Scientist: The target is an ArsR family transcriptional regulator from Armatimonadota, possibly just one domain of it: MPTHLKRSLEEISCEVYNSDPTRVRRVAKVMPSEETSDEAARQLKAVADPVRLRILYALSKEPLCVCELSVLLNMSMPAVSHHLRILLSAGLLKVRKEGKFACYHLRDSHFARTMLQPILRSLSQKEEA

The starting minibinder is: PLTEEDRRILREAEERFGPEIAARYLAMLAGNPEYVLEEPSEEDEEAYEELDRFFEAVDPETLRALLQRLREEGYVERVMRRAAQ

Co-folded model of the target and the binder:
Amino acid sequence: MPTHLKRSLEEISCEVYNSDPTRVRRVAKVMPSEETSDEAARQLKAVADPVRLRILYALSKEPLCVCELSVLLNMSMPAVSHHLRILLSAGLLKVRKEGKFACYHLRDSHFARTMLQPILRSLSQKEEA
Amino acid sequence: PLTEEDRRILREAEERFGPEIAARYLAMLAGNPEYVLEEPSEEDEEAYEELDRFFEAVDPETLRALLQRLREEGYVERVMRRAAQ
């Protein structure tokens, strides 16, 4: 632990948690870094949009180009591109050339496996499932 | 080959936004993953938002055909190579 952080934890008020100060220390030892929390929040913010959820769902089934997404979602290509930039910037997608076209793919990551895929499965289990 | 209308549209985009920024935007639509910025600056993103509006004003079928011809001619690659010399 950094000396400053250790001092702050040791100075926690006795009136609040004097009965078991080691509980705070035990939790402090397993806290995620601020950087880890920031990255997770950026990814969640990118996912938290109805259009982007539909894009992510479609891409979970097949890699697709902008033109195909445009048709599928009944949106203009610039409008689709805007959402793809947000998802790409959050590290959720990658772009690969497939034949004559660039196709967007879901990036395989810890976030994708543990957070995104469960959300997408939830979408596919609507009334008919 | 690019049509006269294609060249007019591309010239206008290049004049308003610069050839490099316009080409990187078109790389997203035309499928040149090598030139796609994954972490654009705030300034780049502002330009891209204006390019969204610019190309939104292009007839959708015209834009689709333009992008197909860009891919076939390697337009984005040529612009980006020239900028990197």

How does it sit?

Colleague: The binder's Glu45, Tyr48 and Asp52, on helix 3, surround the target's Arg85. Helix 4 covers the target's Met77 and Pro78, while helix 2 and the following loop reach the target's strands around Val95 and Tyr104. All structures and outcomes here are computed, not measured.

Scientist: The first round puts glutamine in place of Met28, which lies against the target's Leu84, Arg85 and Tyr104, and isoleucine in place of Asp52, a salt-bridge partner of Arg85. Will the binder engage more strongly?

Colleague: No, less strongly, by prediction. The pose shifts, Gln28 only grazes Arg85, and Ile52 meets the target's His82. Losing both nonpolar contact and a charge pair probably explains it. The start remains the baseline.

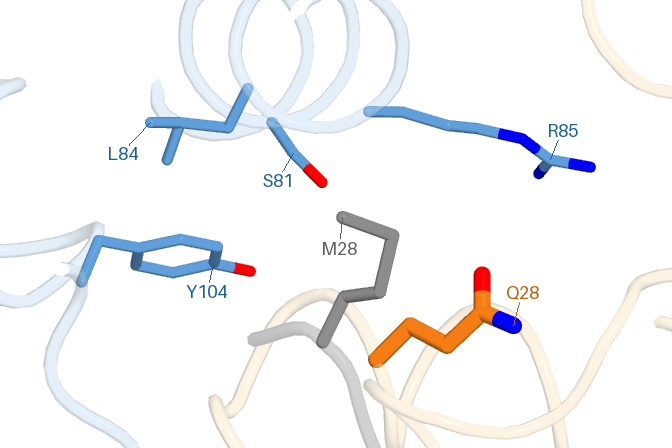
Glutamine in place of Met28 near the target's Leu84, Arg85 and Tyr104, with the old side chain gray, the new one orange and target residues blue. Only one of the repeated predictions is pictured each time, with dashes for its possible hydrogen bonds; a bond that most other predictions lack is treated as absent in the text.

Scientist: Next come glutamate in place of Pro33, a loop residue against the target's Val95 and Lys97, and asparagine in place of Leu63, which covers its Met77 and Pro78. Is this a worse binder?

Colleague: Yes, it is predicted to be far worse, with no reliable placement on the target. Both edits put polar groups at nonpolar contacts, a plausible cost.

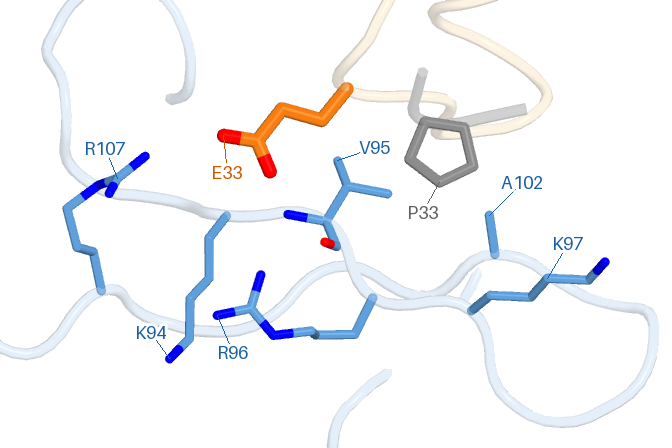
Glutamate in place of Pro33, with the target's Val95 and Lys97.

Scientist: Tell me if binding is compromised by arginine in place of Glu56, which hydrogen-bonds to the target's Ser76, plus methionine in place of Arg64, which touches its Cys67.

Colleague: Yes, severely, in the prediction, and no dependable pose emerges. Arginine may be unable to replace glutamate as an acceptor for the serine hydroxyl.

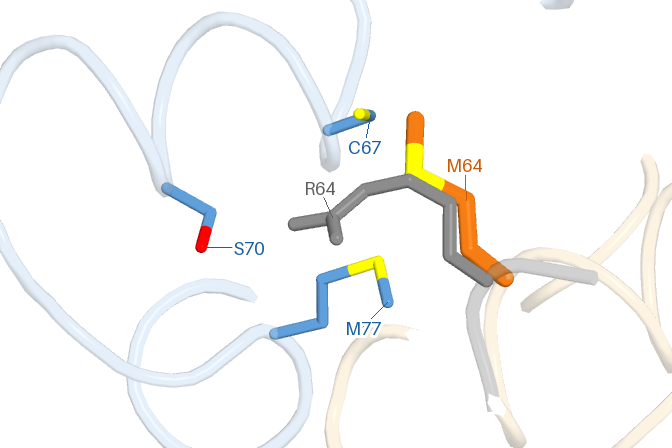
Methionine in place of Arg64, overlaid on the baseline pose near the target's Cys67.

Scientist: Say we put tyrosine in place of Phe55, which brushes the target's Pro78, and proline in place of Glu56, the Ser76 partner. Gain, loss or no real change?

Colleague: A large predicted loss, with the docking uncertain. Proline cannot make that side-chain hydrogen bond and may distort helix 3.

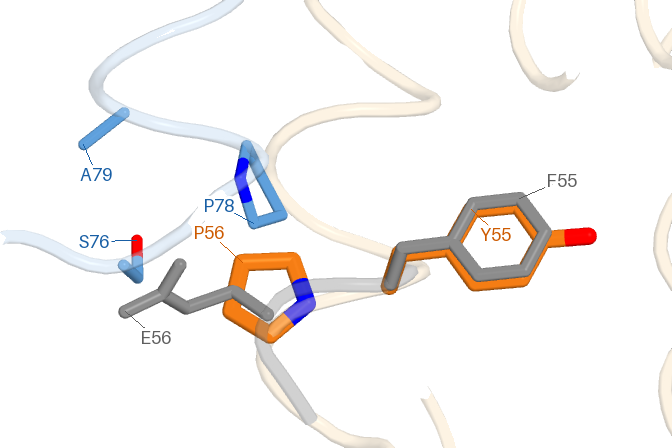
Proline in place of Glu56 and tyrosine in place of Phe55, by the target's Ser76 and Pro78.

Scientist: Will tyrosine in place of Glu45, now salt-bridged to the target's Arg85, and phenylalanine in place of Leu63, over its Met77 and Pro78, give a stronger hold?

Colleague: No, a weaker one is expected. Tyr45 rests against Arg85 without the charge pairing, and Phe63 touches Pro78 but not Met77. The rings seem to be poor substitutes.

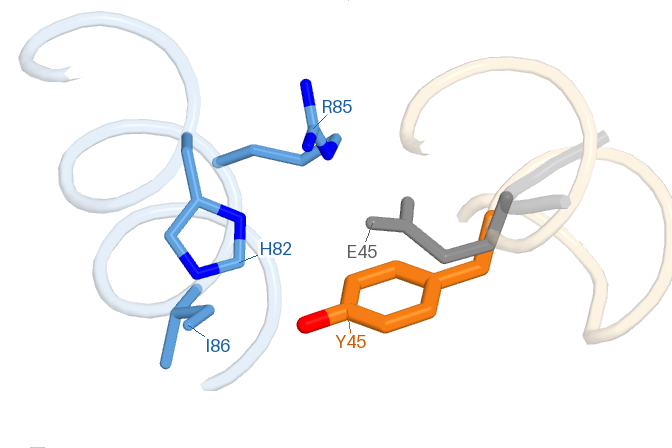
Tyrosine in place of Glu45 beside the target's Arg85.

Scientist: Is it a worse binder with arginine in place of Glu56, the Ser76 partner, and methionine in place of Leu63, at the target's Met77 and Pro78?

Colleague: Yes, much worse as modelled, with no settled position. Methionine is a mild substitution, so I suspect the charge reversal, though it isn't isolated.

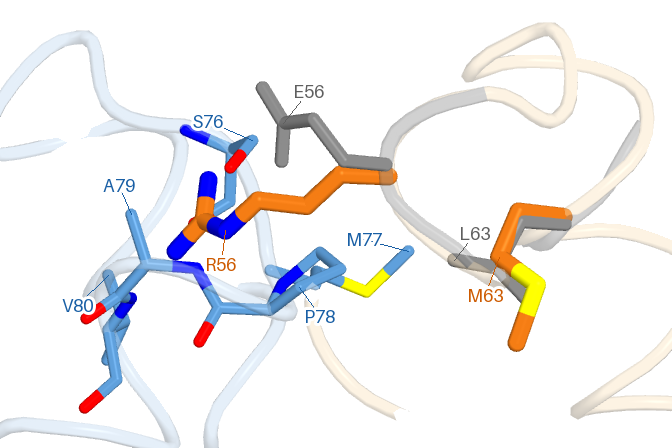
Arginine in place of Glu56 and methionine in place of Leu63, overlaid on the baseline pose by the target's Ser76, Met77 and Pro78.

Scientist: Leu29 in helix 2 lightly touches the target's Val66, Met77 and Ser81. Does glutamate in place of Leu29, with lysine in place of Leu63 on the same Met77 patch, compromise binding?

Colleague: Yes, heavily, by prediction, and the arrangement becomes unclear. Burying charges against a greasy surface is probably expensive.

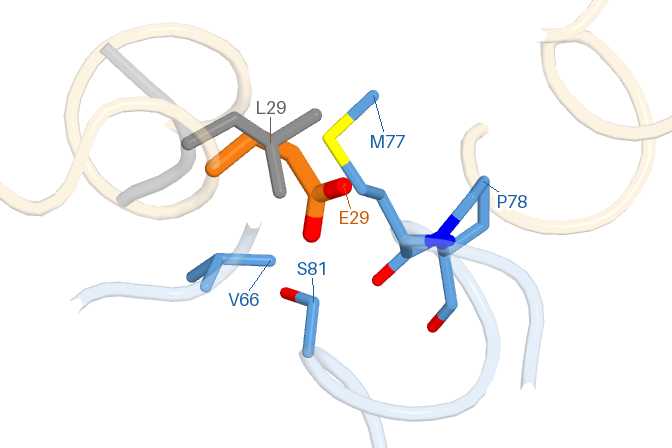
Glutamate in place of Leu29, overlaid on the baseline pose near the target's Val66, Met77 and Ser81.

Scientist: Take glutamate in place of Tyr48, which leans on the target's Arg85, and lysine in place of Glu56, bonded to its Ser76. Gain or loss?

Colleague: A steep computed loss, without a trustworthy pose. An extra acid might suit Arg85, but the ring contact and the acceptor for Ser76 both go.

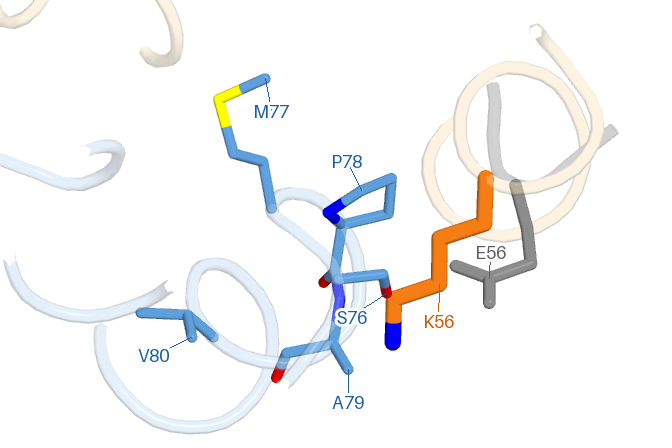
Lysine in place of Glu56, overlaid on the baseline pose by the target's Ser76.

Scientist: Will glutamine in place of Leu29, at the edge of the target's Met77, and glutamate in place of Asp52, paired with its Arg85, strengthen engagement?

Colleague: No, it is predicted to be far weaker, and the binder finds no clear seat. The acid keeps its charge, so its added length or the polarity at 29 may be responsible.

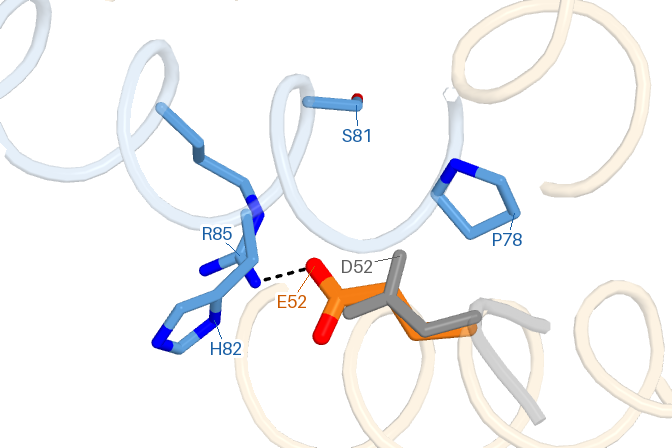
Glutamate in place of Asp52 near the target's His82 and Arg85.

Scientist: Is the binder worse with arginine in place of Tyr25, which skims the target's Pro78 and Arg85, and asparagine in place of Asp52, the Arg85 partner?

Colleague: Yes, far worse in the model, with its placement unresolved. Adding a positive charge and removing a negative one near Arg85 is likely unfavorable.

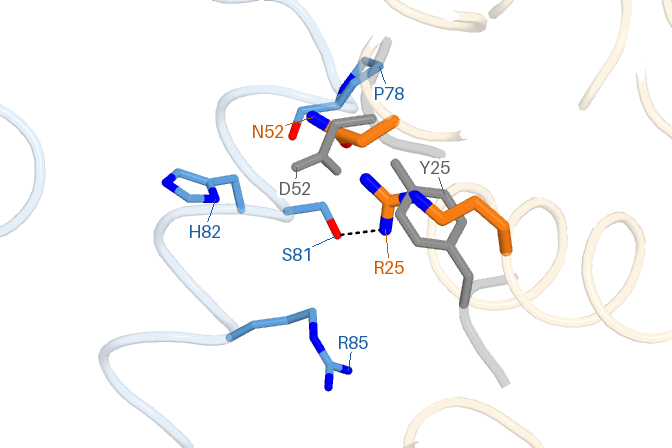
Asparagine in place of Asp52 and arginine in place of Tyr25, around the target's Pro78 and Arg85.

Scientist: Tell me if binding suffers with arginine in place of Glu56, at the target's Ser76, and histidine in place of Arg71, against its Phe101.

Colleague: Yes, greatly, by prediction, with no credible docking. Arg56 has now fared poorly with three different companions, which casts suspicion on it.

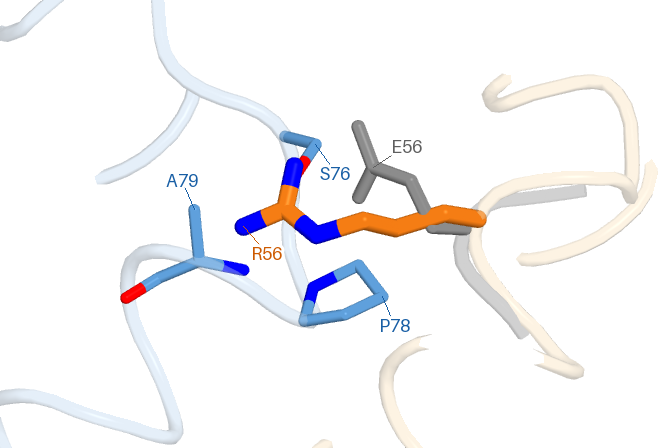
Arginine in place of Glu56, overlaid on the baseline pose near the target's Ser76.

Scientist: Suppose methionine goes in place of Leu29, near the target's Met77, and glutamate in place of Asp52, at its Arg85. Gain, loss or neither?

Colleague: A predicted loss. Met29 contacts Met77 and Pro78, while Glu52 leaves Arg85 to touch Pro78 and hydrogen-bond to the target's His82. The drop is smaller than with Gln29 and the same Glu52, suggesting that 29 prefers a nonpolar side chain.

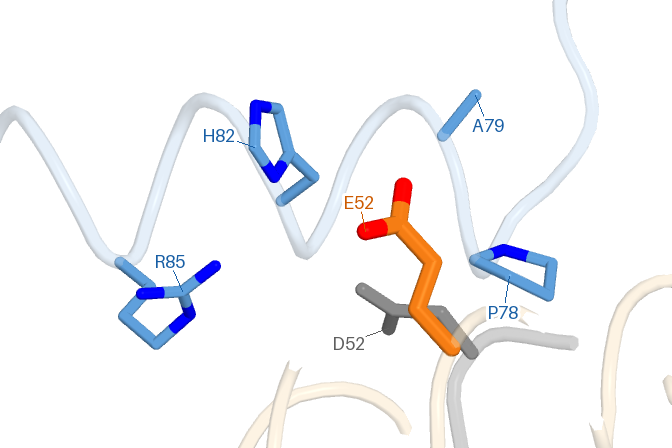
Glutamate in place of Asp52 among the target's Pro78, His82 and Arg85.

Scientist: Will asparagine in place of Phe55, just reaching the target's Pro78, and tyrosine in place of Leu63, on its Met77 and Pro78, tighten binding?

Colleague: No, it is expected to weaken sharply, and the pose is in doubt. Both add polar groups around a nonpolar patch, and losing Phe55 might loosen the binder's own core.

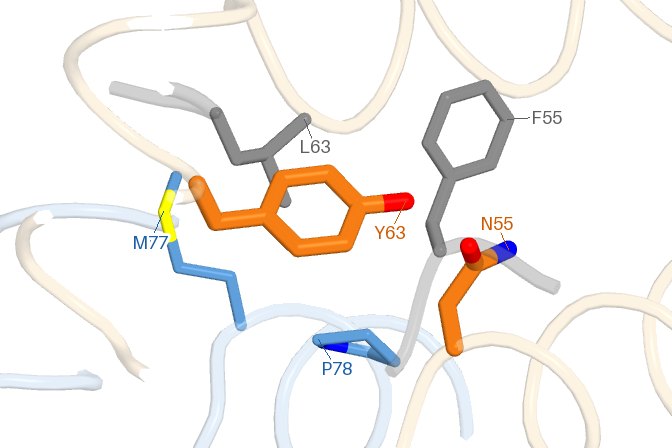
Tyrosine in place of Leu63 and asparagine in place of Phe55, by the target's Met77 and Pro78.

Scientist: Is it a worse binder with glutamine in place of Tyr25, which skims the target's Pro78 and Arg85, and alanine in place of Pro33, against its Val95 and Lys97?

Colleague: No, it is predicted to bind better, and both edits enter the baseline. Gln25 hydrogen-bonds to the target's Ser81, Ala33 contacts its Lys97 and Ala102, and the binder's Gly31 gains a backbone hydrogen bond with Ala102. Some contacts go, including Glu45's salt bridge to Arg85. Alanine may let the loop settle against the strand, but the edits can't be separated here.

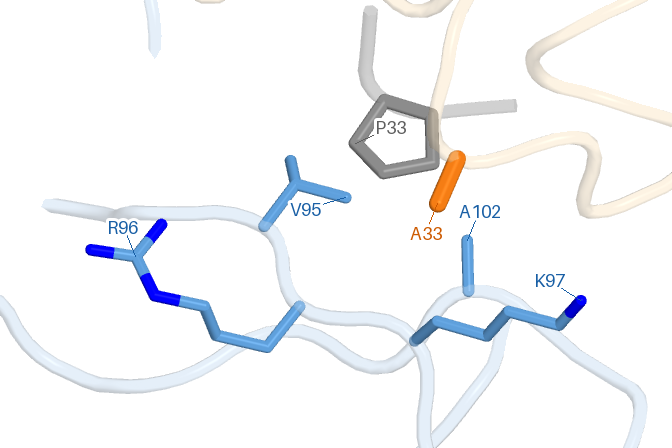
Alanine in place of Pro33, with the target's Val95, Lys97 and Ala102.

Scientist: Met28 now lies against the target's Ser81, Leu84, Arg85 and Tyr104. Does arginine in place of Met28 compromise binding, alongside glutamine in place of Thr62, which has no steady target contact?

Colleague: Yes, badly, in the prediction. Arg28 sits close to Arg85, so repulsion is a likely cause. Gln25 loses its bond to Ser81, and Gln62 finds no lasting partner.

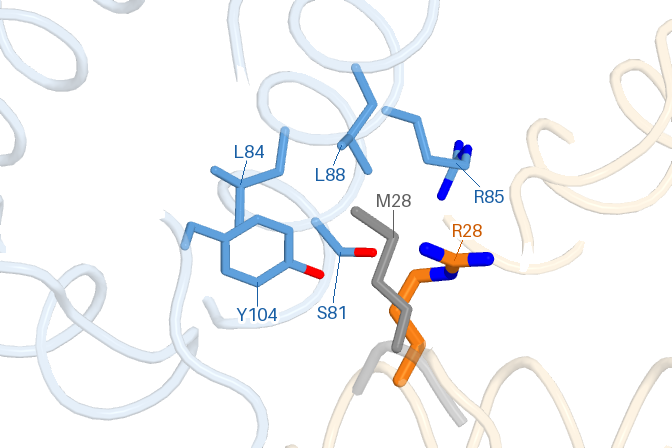
Arginine in place of Met28 near the target's Leu84, Arg85 and Tyr104.

Scientist: In the loop, say we put valine in place of Gly31, backbone-bonded to the target's Ala102, and tryptophan in place of Val36, which touches its Val95. Gain or loss?

Colleague: A large modelled loss, with no convincing pose. Both add bulk where the loop runs close to the target, and valine may not tolerate glycine's backbone angles.

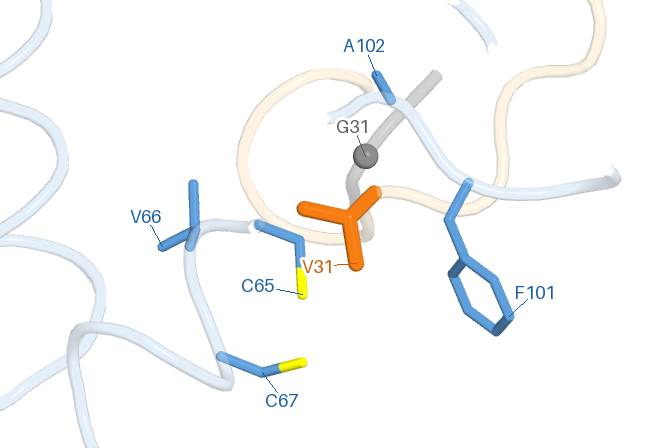
Valine in place of Gly31 near the target's Phe101 and Ala102.

Scientist: Will tyrosine in place of Gln25, which bonds to the target's Ser81, and valine in place of Asp44, a helix 3 residue with no steady target contact, make it engage more strongly?

Colleague: Yes, more strongly, by prediction, and this becomes the baseline. Tyr25 only grazes Pro78 and Arg85, and Val44 makes no steady contact, so their own contacts don't explain it. Elsewhere the binder's Val36 gains the target's Tyr104, Glu38 pairs with Arg107 and Glu45 leans on Arg85, while Met28 loses Ser81, Leu84 and Tyr104. The bond to Ser81 appears dispensable.

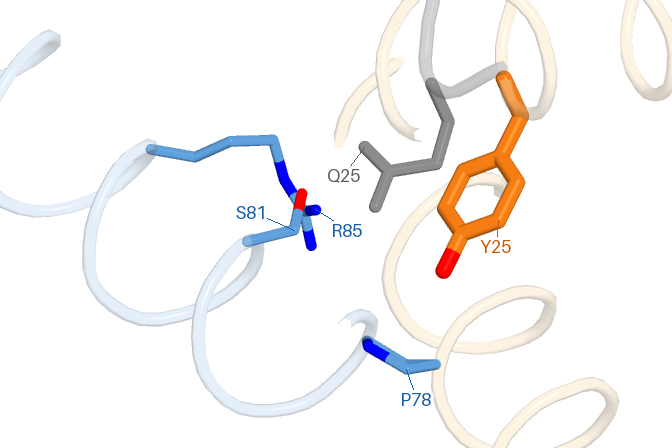
Tyrosine in place of Gln25, with the target's Pro78, Ser81 and Arg85.

Scientist: Is the binder worse with threonine in place of Ala33, against the target's Lys97 and Ala102, and alanine in place of Glu56, bonded to its Ser76?

Colleague: Yes, far worse as computed. Thr33 touches Val95 and Ala102, Ala56 only brushes Pro78, and the binder's Val36 loses Val95 and Tyr104. The missing Ser76 bond, a displaced loop or both could account for it.

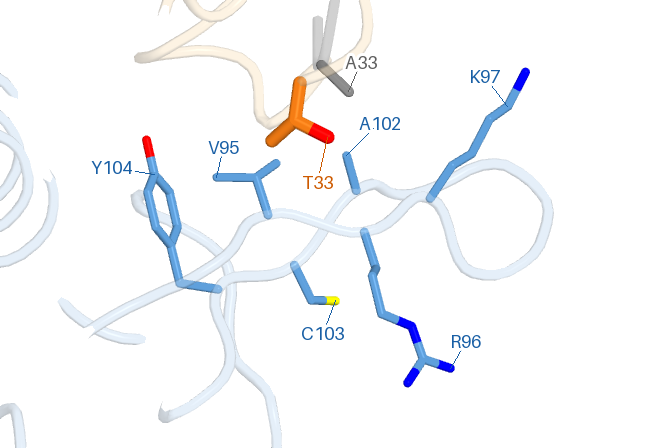
Threonine in place of Ala33 among the target's Val95, Lys97 and Ala102.

Scientist: Glu38 touches the target's Leu88 and pairs with its Arg107. Does glycine in place of Glu38 compromise binding, together with glutamine in place of Phe55, at the fringe of the target's Pro78?

Colleague: Yes, a severe loss is predicted, and the placement is unreliable. Glycine offers neither contact nor charge, which probably frees the loop, though Gln55 may contribute.

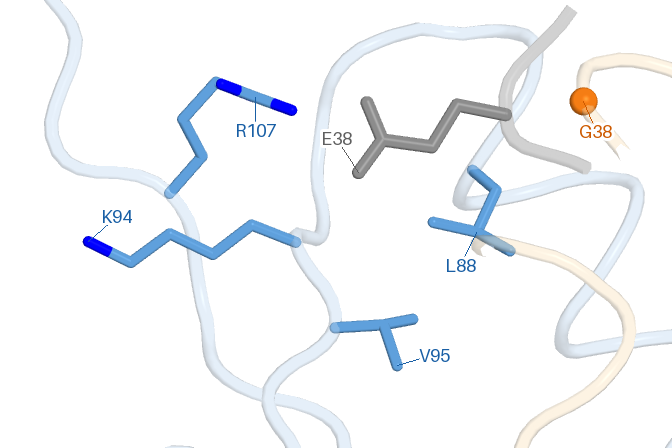
Glycine in place of Glu38, overlaid on the baseline pose by the target's Leu88 and Arg107.

Scientist: Which design is best overall?

Colleague: The one with alanine in place of Pro33 and valine in place of Asp44, with Tyr25 restored. It is predicted to bind far better than the start, with a confidently modelled interface: PLTEEDRRILREAEERFGPEIAARYLAMLAGNAEYVLEEPSEEVEEAYEELDRFFEAVDPETLRALLQRLREEGYVERVMRRAAQ

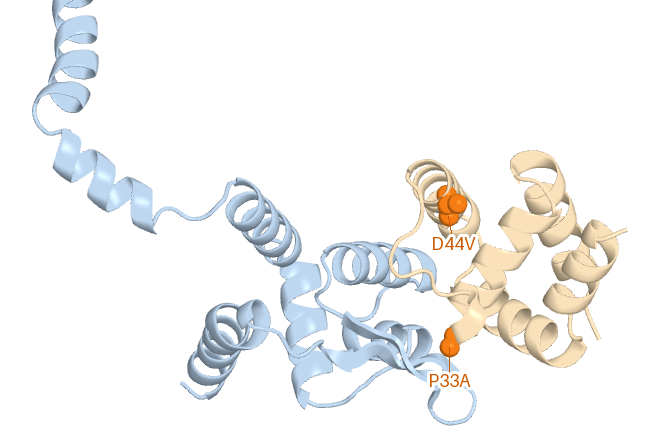
The final complex, with the target pale blue, the binder pale orange and side chains that differ from the start as orange spheres.

Scientist: So what does this target want from a binder?

Colleague: Edits came in pairs, so most single-position lessons are inferences. The predictions favor surrounding the target's Arg85 with the binder's acidic Glu45 and Asp52, aromatic Tyr48 and nonpolar Met28. They favor glutamate at 56 for the target's Ser76, and at 38 for its Leu88 and Arg107. The target's Met77 and Pro78 suit leucines at 29, 63 and 67, and the binder's Arg71 reaches Phe101 and the backbone of Lys100. Along the target's strands, the favored loop has compact side chains: Gly31 and Ala33 at Ala102, and Val36 at Val95 and Tyr104.

They disfavor positive charge near Arg85 or at position 56, lengthening or neutralizing Asp52, polar groups on the Met77 and Pro78 patch, rings at 63, and extra bulk in the loop.